The target is a sulfotransferase family protein from Chromatiaceae.

Target sequence: MKTLWIHAGMPKCGSSALQVFLAKNRQRLLAEGIDYLALSDLSQAKKGGITSGNAGFLSRSMLDKADEGYFQDDGTLYQSLLDAVSNTKTESCLLSSEFFAFVGTDAYRKLLEDLRAQDCQAKCIYYVRRQDQVLVSGYMQKVKRHHYTGDPETFVRDTYQEYVLLRYYDSARRFEQLFGAGNLIVGLYEATQRHPKGIAGDFLAKLLGHCPKWVAPQPAVNPSPSPVELKLMLAANRYRPRMRFSDILAANSAGSGRSRPYERHHLLAPAMTETVLDYFAEQNQLLAEHYTHGEAFPPYQASPHLDLNNIPVDADDLMDIVAGFLVNFDQRLAKLEQSAVSSG

Starting minibinder sequence: MSEEEIDKKLEELSKEAEELKEEVMKDADDSDDDDDDYELILAILNIMKPMVNEFKFSPEEKVKVLELMIKVIKEVKKFIKMLRKVKRRR

The two are predicted to dock like this:
Amino acid sequence: MKTLWIHAGMPKCGSSALQVFLAKNRQRLLAEGIDYLALSDLSQAKKGGITSGNAGFLSRSMLDKADEGYFQDDGTLYQSLLDAVSNTKTESCLLSSEFFAFVGTDAYRKLLEDLRAQDCQAKCIYYVRRQDQVLVSGYMQKVKRHHYTGDPETFVRDTYQEYVLLRYYDSARRFEQLFGAGNLIVGLYEATQRHPKGIAGDFLAKLLGHCPKWVAPQPAVNPSPSPVELKLMLAANRYRPRMRFSDILAANSAGSGRSRPYERHHLLAPAMTETVLDYFAEQNQLLAEHYTHGEAFPPYQASPHLDLNNIPVDADDLMDIVAGFLVNFDQRLAKLEQSAVSSG
Amino acid sequence: MSEEEIDKKLEELSKEAEELKEEVMKDADDSDDDDDDYELILAILNIMKPMVNEFKFSPEEKVKVLELMIKVIKEVKKFIKMLRKVKRRR
């Protein structure tokens, strides 16, 4: 009997770093008995975009039609999955996508029934991160990718009670009921930071029962914007919200390479952080008791609040950021001048 | 530089940036393709006003930022001119 592992995220819990590792090491994973499936949606990634793992479009096709991320599959992606599972030569197959966190009960039941018909069981693994950190990371992504213009505390206040996936005990119970007892693994994102090999090492230790020696620490993927960069993105969103400013800023800052002193500050005031964590305290206690073998999130340790309206920035800091734009701009001008001379 | 002179220069730069943004949007509309070059120009122009308005600077720091903004505007003008030349040949 084959096993299909579903890595279901969750969002903001290291999935990007893990998915880069899985894609780069597919052949080594095969040697370990894990087929990180090459589905048809991997060919969509050749259009130059970062995908949500090997099952981004498949998982999006399993969402409710009303969901914002929904992707309409004509049946070919789903059948490609069933064929890939049937044809694999390893004991285990693997799918990864953050969108699996949002897939509804009926879609999972259909998948599990179809897999059982092929003599394949399904197992689920995902990571959770302390809720305040998920909300801050979600805020930064909404500013970066979705033109949000509000401040961090407004975003968190408006979101934390309505984001049901942050109810980690309830979510784990639902996944256990769907997949069955013994078929769910929940990991703490913070524990992966203590693993010598990072999230990739922790993940494979959970799947294989050990971390293979060939696993190396992976470099950071999609680093968070600095507080100065975040403030510039907020300002740009107010002036031209349809512009993909964050993508252009990231491309132009790639050669900058300067450290920023504000990485250790918190975007939320301690009072707001404590409000969020008190709200989820029972969920987190029950999660530790029933799903993570007594392991809990690190306790909140207050640190200086960084109010985006009062960032201590001098002109030299801004010059460093803008220098990246000017270097990129000068390089492009030189190419255009060279092209114009060659044509003339 | 007096505070009044700084304010007048910032107003002049803001007006020039808005005129360049209109030119870029017009040039992009005449193109059959979306072009990363025009998006880069718009991104640069869109951050110039926030750099002054959204951060607290001393008068000395405002002069440094103003000098940077003048340099950026000059480079953007050169880039637009060359971009028009190359794209019309193609």

All structures and binding effects described here were computed, and would need confirming by experiment.

The first design changed the binder with K56E in a loop and F79W and L83K in helix 3. The starting binder had no reliably modelled position on the target, so none of its residues had known partners. Introducing these mutations gave a decline in predicted binding. The variant could not be placed reliably either, and the starting sequence was kept.

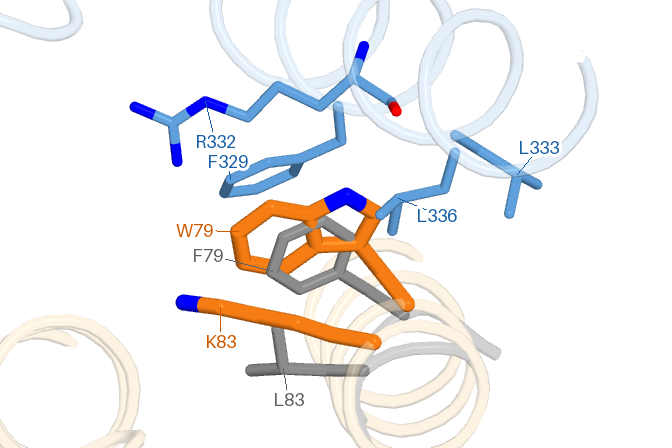
Binder mutations F79W and L83K with target F329, R332, L333 and L336, showing old side chains in gray, new ones in orange and target residues in blue. Throughout, dashed lines are the polar contacts of just the one model drawn; the text follows the consensus of the predictions, so the two can differ.

The next design combined D37E and I47L in helix 2 with L83R in helix 3. In terms of predicted binding, it was a step backward from the start. Both designs with a positive charge in place of binder L83 had now done worse, but other mutations came along each time, and neither had a dependable pose.

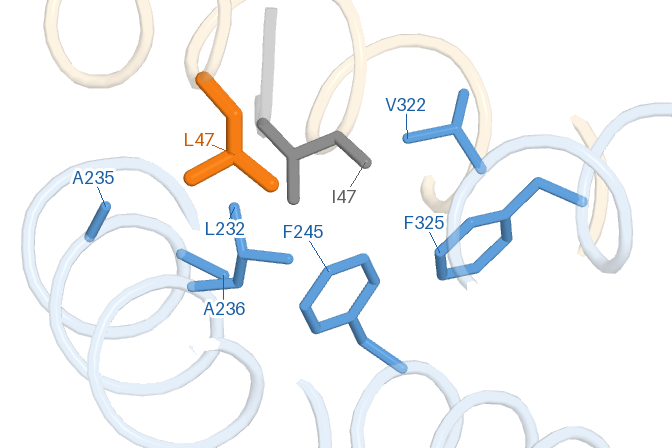
Binder mutation I47L with target L232, F245, V322 and F325.

Swapping in E54Y in helix 2 and K56T in the adjoining loop left the binder weaker in the prediction. An acid and a base had become neutral, but with the pose unresolved, no lost contact could be identified.

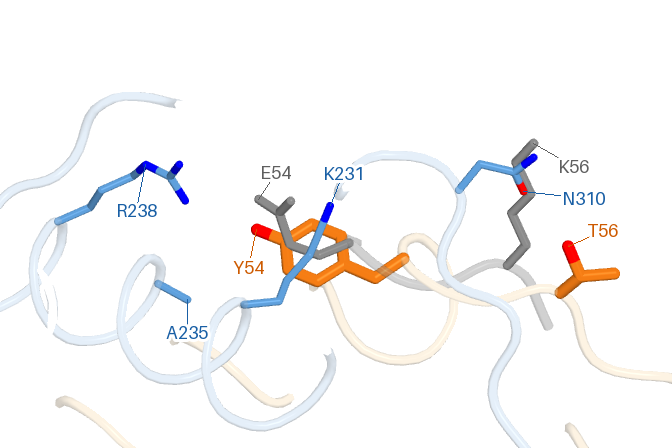
Binder mutations E54Y and K56T with target K231, A235, R238 and N310.

F55L and F57Y altered both phenylalanines in that binder loop. Swapped into the starting sequence, they impaired modelled binding. One removed an aromatic ring and the other added a hydroxyl, but there was no trustworthy interface to show which mattered.

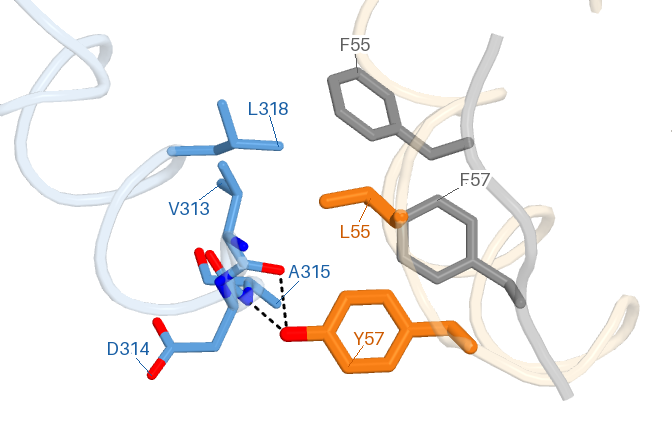
Binder mutations F55L and F57Y with target V313, D314, A315 and L318, the old binder overlaid on the new pose.

Another design paired I47E in helix 2 with R89L near the end of helix 3. This variant was predicted to be about as able to bind as the start, and was not kept. It did settle into a definite pose: binder E47 lay against target A235 and formed a salt bridge with R238, while binder L89 grazed target A340 and S343. A clearer pose did not by itself mean stronger predicted binding.

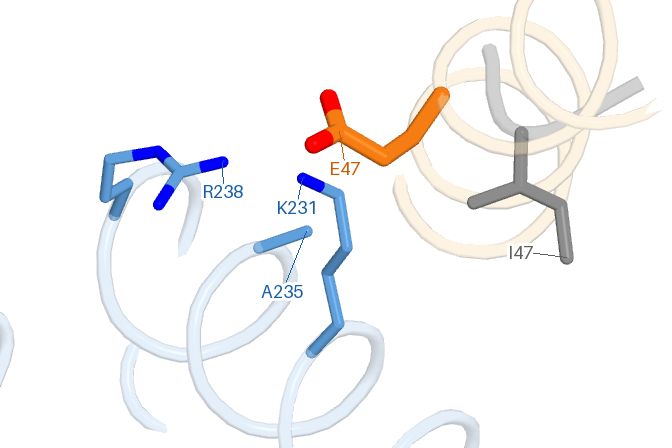
Binder mutation I47E with target K231, A235 and R238, the old binder overlaid on the new pose.

Carrying E39Q and I47M, both in helix 2, the binder was expected to be weaker than the starting design. Its placement was uncertain, so contacts offered no explanation.

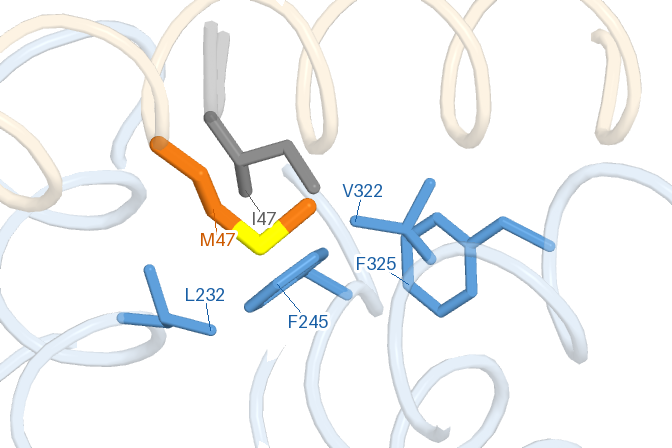
Binder mutation I47M with target L232, F245, V322 and F325.

Introducing E61S, F79M and M82H along helix 3 gave essentially no shift in predicted binding. No convincing pose emerged, and the starting sequence remained the best design so far.

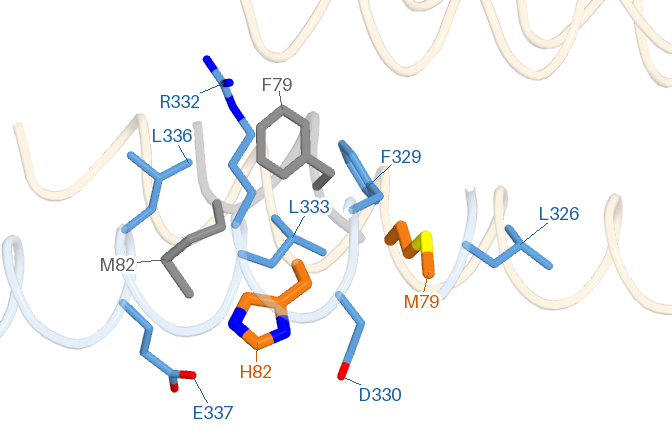
Binder mutations F79M and M82H with target F329, L333, L336 and E337.

M51F enlarged a nonpolar side chain in helix 2, while L68E put an acid in helix 3. For computed binding, the pair was a step down from the start. Burying a charge without a partner is generally costly, but without a settled pose, that was only a possible explanation.

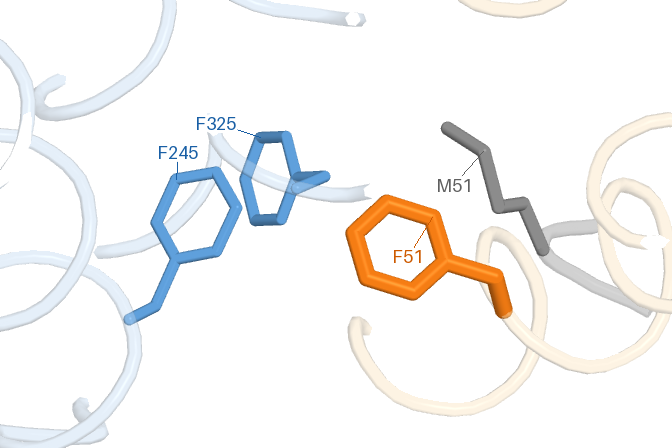
Binder mutation M51F with target F245 and F325, the old binder overlaid on the new pose.

With M25L swapped into helix 1, D37E into helix 2 and F55Y into the loop, the design ended up a weaker predicted binder. All were chemically conservative changes, and the model gave no firm contacts to account for the loss.

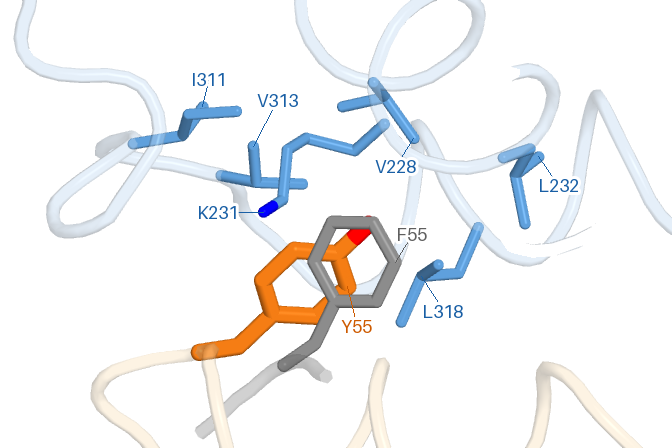
Binder mutation F55Y with target K231, L232, V313 and L318.

F57P in the loop and F79V in helix 3 each removed an aromatic ring. Placed in the starting sequence, they impaired predicted binding. Less hydrophobic surface, or proline's restriction of the backbone, might have contributed, though the pose was again undetermined.

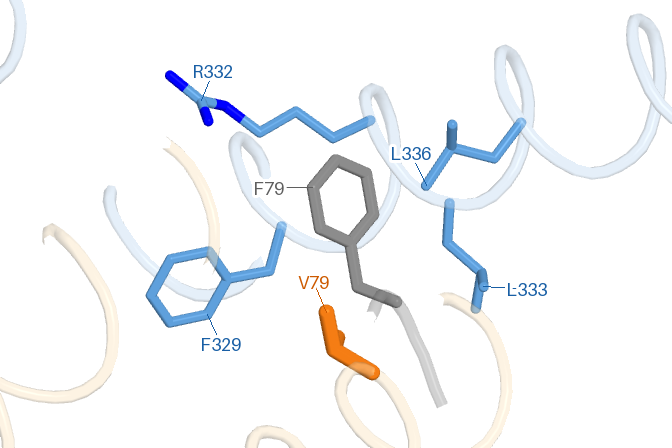
Binder mutation F79V with target F329, R332, L333 and L336.

The next design, also made from the start, carried L40F in helix 2, F55K in the loop and K78R in helix 3. It was predicted to be better able to bind, and became the best design so far. In its well-defined pose, binder F40 rested against target A236 and F245. Binder K55 had no consistent partner, and binder R78 only brushed target L333. The new ring on a hydrophobic patch was thus the likeliest contributor, although no design tested it alone.

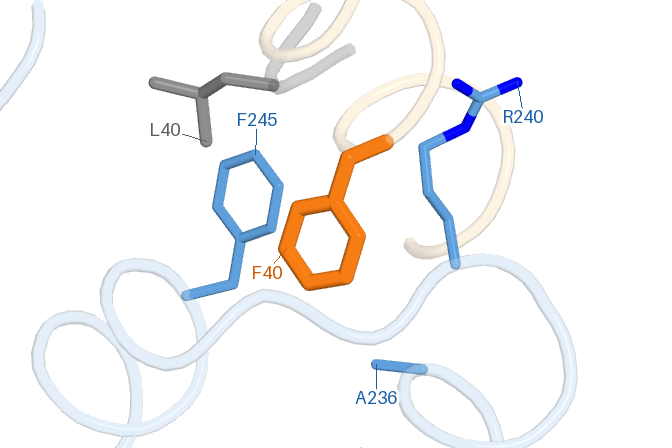
Binder mutation L40F with target A236, R240 and F245, the old binder overlaid on the new pose.

On that background, E39D shortened an acid in helix 2 that had formed a salt bridge with target R240, and K55F returned the partnerless loop lysine to phenylalanine. Carrying both, the binder was predicted to be far stronger, and it became the best design so far.

Binder D39 now formed salt bridges with target R242 and R244, and binder F55 nestled against target K231, L232 and V313. The pose also shifted. Binder F40 left target A236 for N328 and R332, and binder A43 met target I248. Binder D34 lost its salt bridge to target R332, and binder Y38 left target F329. Plausibly, the short acid suited the cluster of arginines, while the ring covered nonpolar surface that lysine had left unused. Their shares could not be separated, and since the starting binder also had F55, that ring alone was not enough to fix a pose.

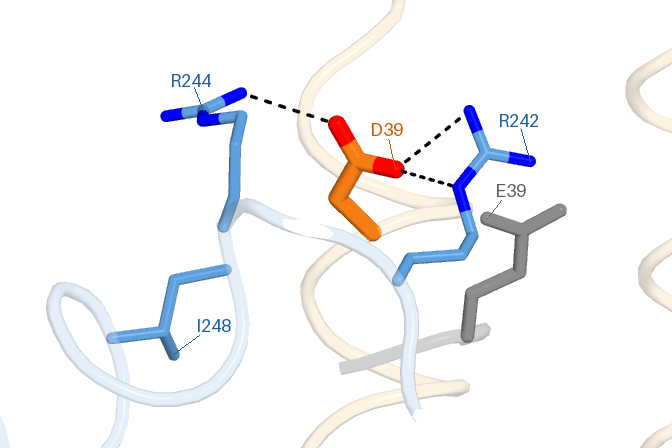
Binder mutation E39D with target R242, R244 and I248, the old binder overlaid on the new pose.

A43M and K56W came next. Binder A43, in helix 2, had sat against target I248 and F325, while the loop's K56 had only skimmed target V313. Introducing the pair gave a large decline in predicted binding, and it was dropped. The binder could no longer be placed reliably. Methionine may have been too large for the space alanine filled, though the tryptophan could also have been responsible.

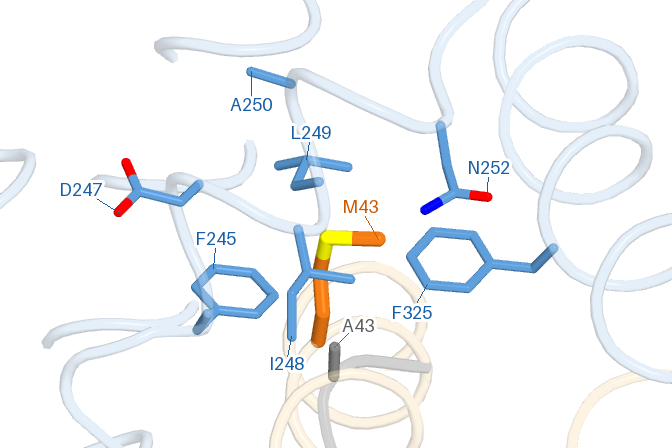
Binder mutation A43M with target F245, I248, L249 and F325, the variant overlaid on the earlier design's pose.

Another design combined D37E and N46D in helix 2 with K56H in the loop. Binder D37 had formed a salt bridge with target R332, binder N46 had lain against target P241 and F245, and binder K56 had grazed target V313. In terms of predicted binding, this was a long step backward from the best design so far, and the defined pose was lost. A charge at position 46 may have been poorly tolerated against nonpolar rings, or the longer acid at 37 may have upset its pairing.

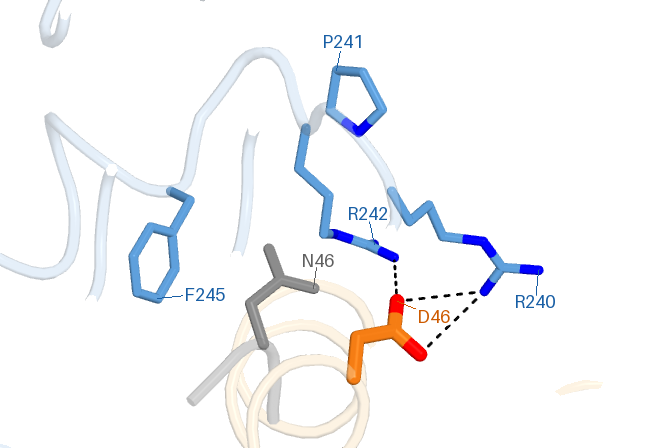
Binder mutation N46D with target R240, P241, R242 and F245.

N53R replaced a helix 2 residue that had hydrogen-bonded to target Y239, and V65I enlarged a helix 3 residue that had scarcely reached target A315. With these swapped in, the binder ended up stronger in the prediction, and both were carried forward. Binder R53 made only glancing contact with target Y239, but binder I65 fitted against target A315 and L318. Binder F57 and V86 also gained packing against target A315 and A340, respectively. Isoleucine's extra carbon probably filled hydrophobic space, outweighing the lost hydrogen bond, though neither mutation was tested alone.

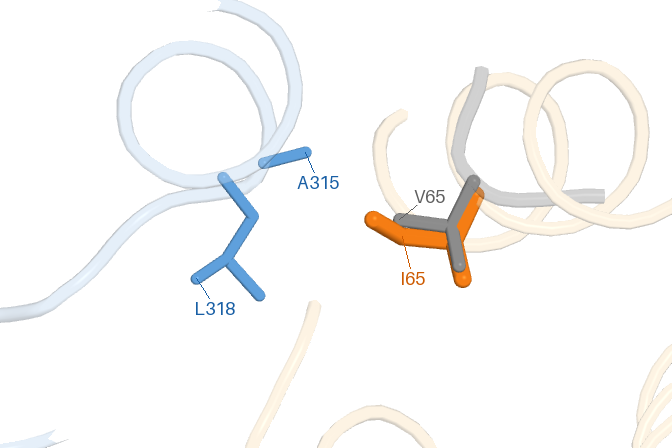
Binder mutation V65I with target A315 and L318.

E75K and R89N both lay in helix 3. Binder E75 had rested on target F329, close to the like-charged D330, and binder R89 had hydrogen-bonded to the backbone of target A340. Swapped into the best design so far, the mutations greatly impaired predicted binding and were not kept.

Binder K75 retained target F329, reached L326 and formed a salt bridge with D330. Binder R78 paired with target E337, and binder F57 and I65 gained packing. However, binder N89 had no stable contact, and binder D36, F40 and P50 lost their contacts with target R332, N252 and A236, respectively. Those losses may have outweighed the better charge pairing, but the contacts did not clearly explain so large a fall.

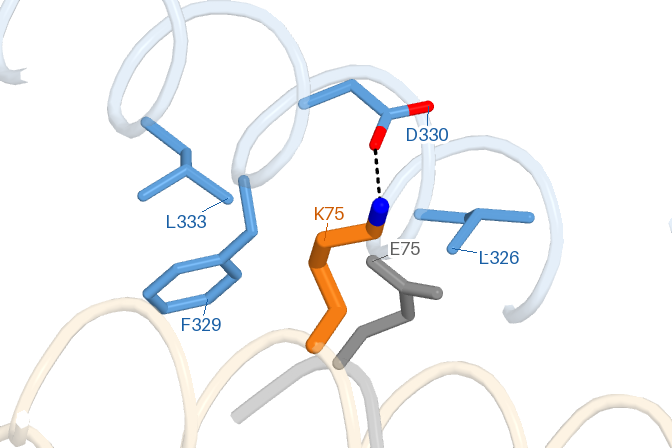
Binder mutation E75K with target L326, F329, D330 and L333.

The best design overall carried E39D, L40F, N53R, V65I and K78R. It had a confidently modelled interface and was predicted to bind far better than the start.

Final sequence: MSEEEIDKKLEELSKEAEELKEEVMKDADDSDDDDDDYDFILAILNIMKPMVREFKFSPEEKVKILELMIKVIKEVKRFIKMLRKVKRRR

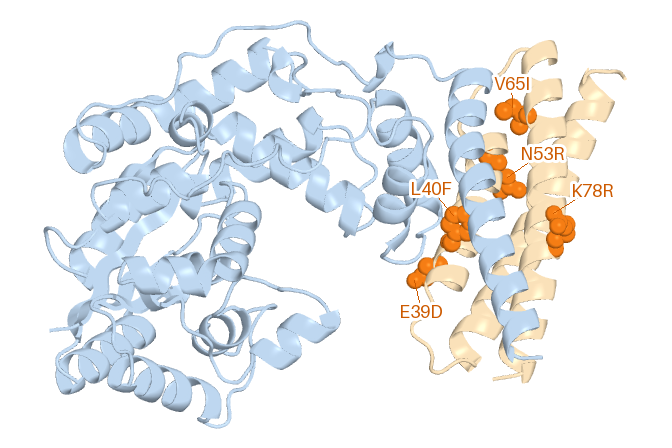
The whole final complex, with the target pale blue, the binder pale orange and side chains that differ from the start as orange spheres.

The predictions favored a broad hydrophobic face built from binder helices 2 and 3 and the loop between them. In helix 2, that meant an aromatic ring at 40 against target F325 and F329, a small residue at 43 against target F245 and I248, and isoleucine at 47 against target L232, F245 and F325. In the loop, binder F55 covered target L232 and V313, while binder F57 joined I65 on target A315 and L318. Farther along helix 3, binder L68 met target M319 and V322, and the nonpolar F79, M82, L83 and V86 gathered around target L336.

Around that face, the favored design set acids against target arginines: binder D36 and D37 with target R332, binder D39 with target R242 and R244, and binder E54 with target R238. It also kept a neutral N46, and an R89 that reached the target backbone.

The predictions most strongly disfavored added bulk at binder 43 and 56, an acid at 46 alongside D37E and K56H, and E75K with R89N, despite its new salt bridges. Because these mutations came in groups, each warning applied to the combination rather than to any single residue.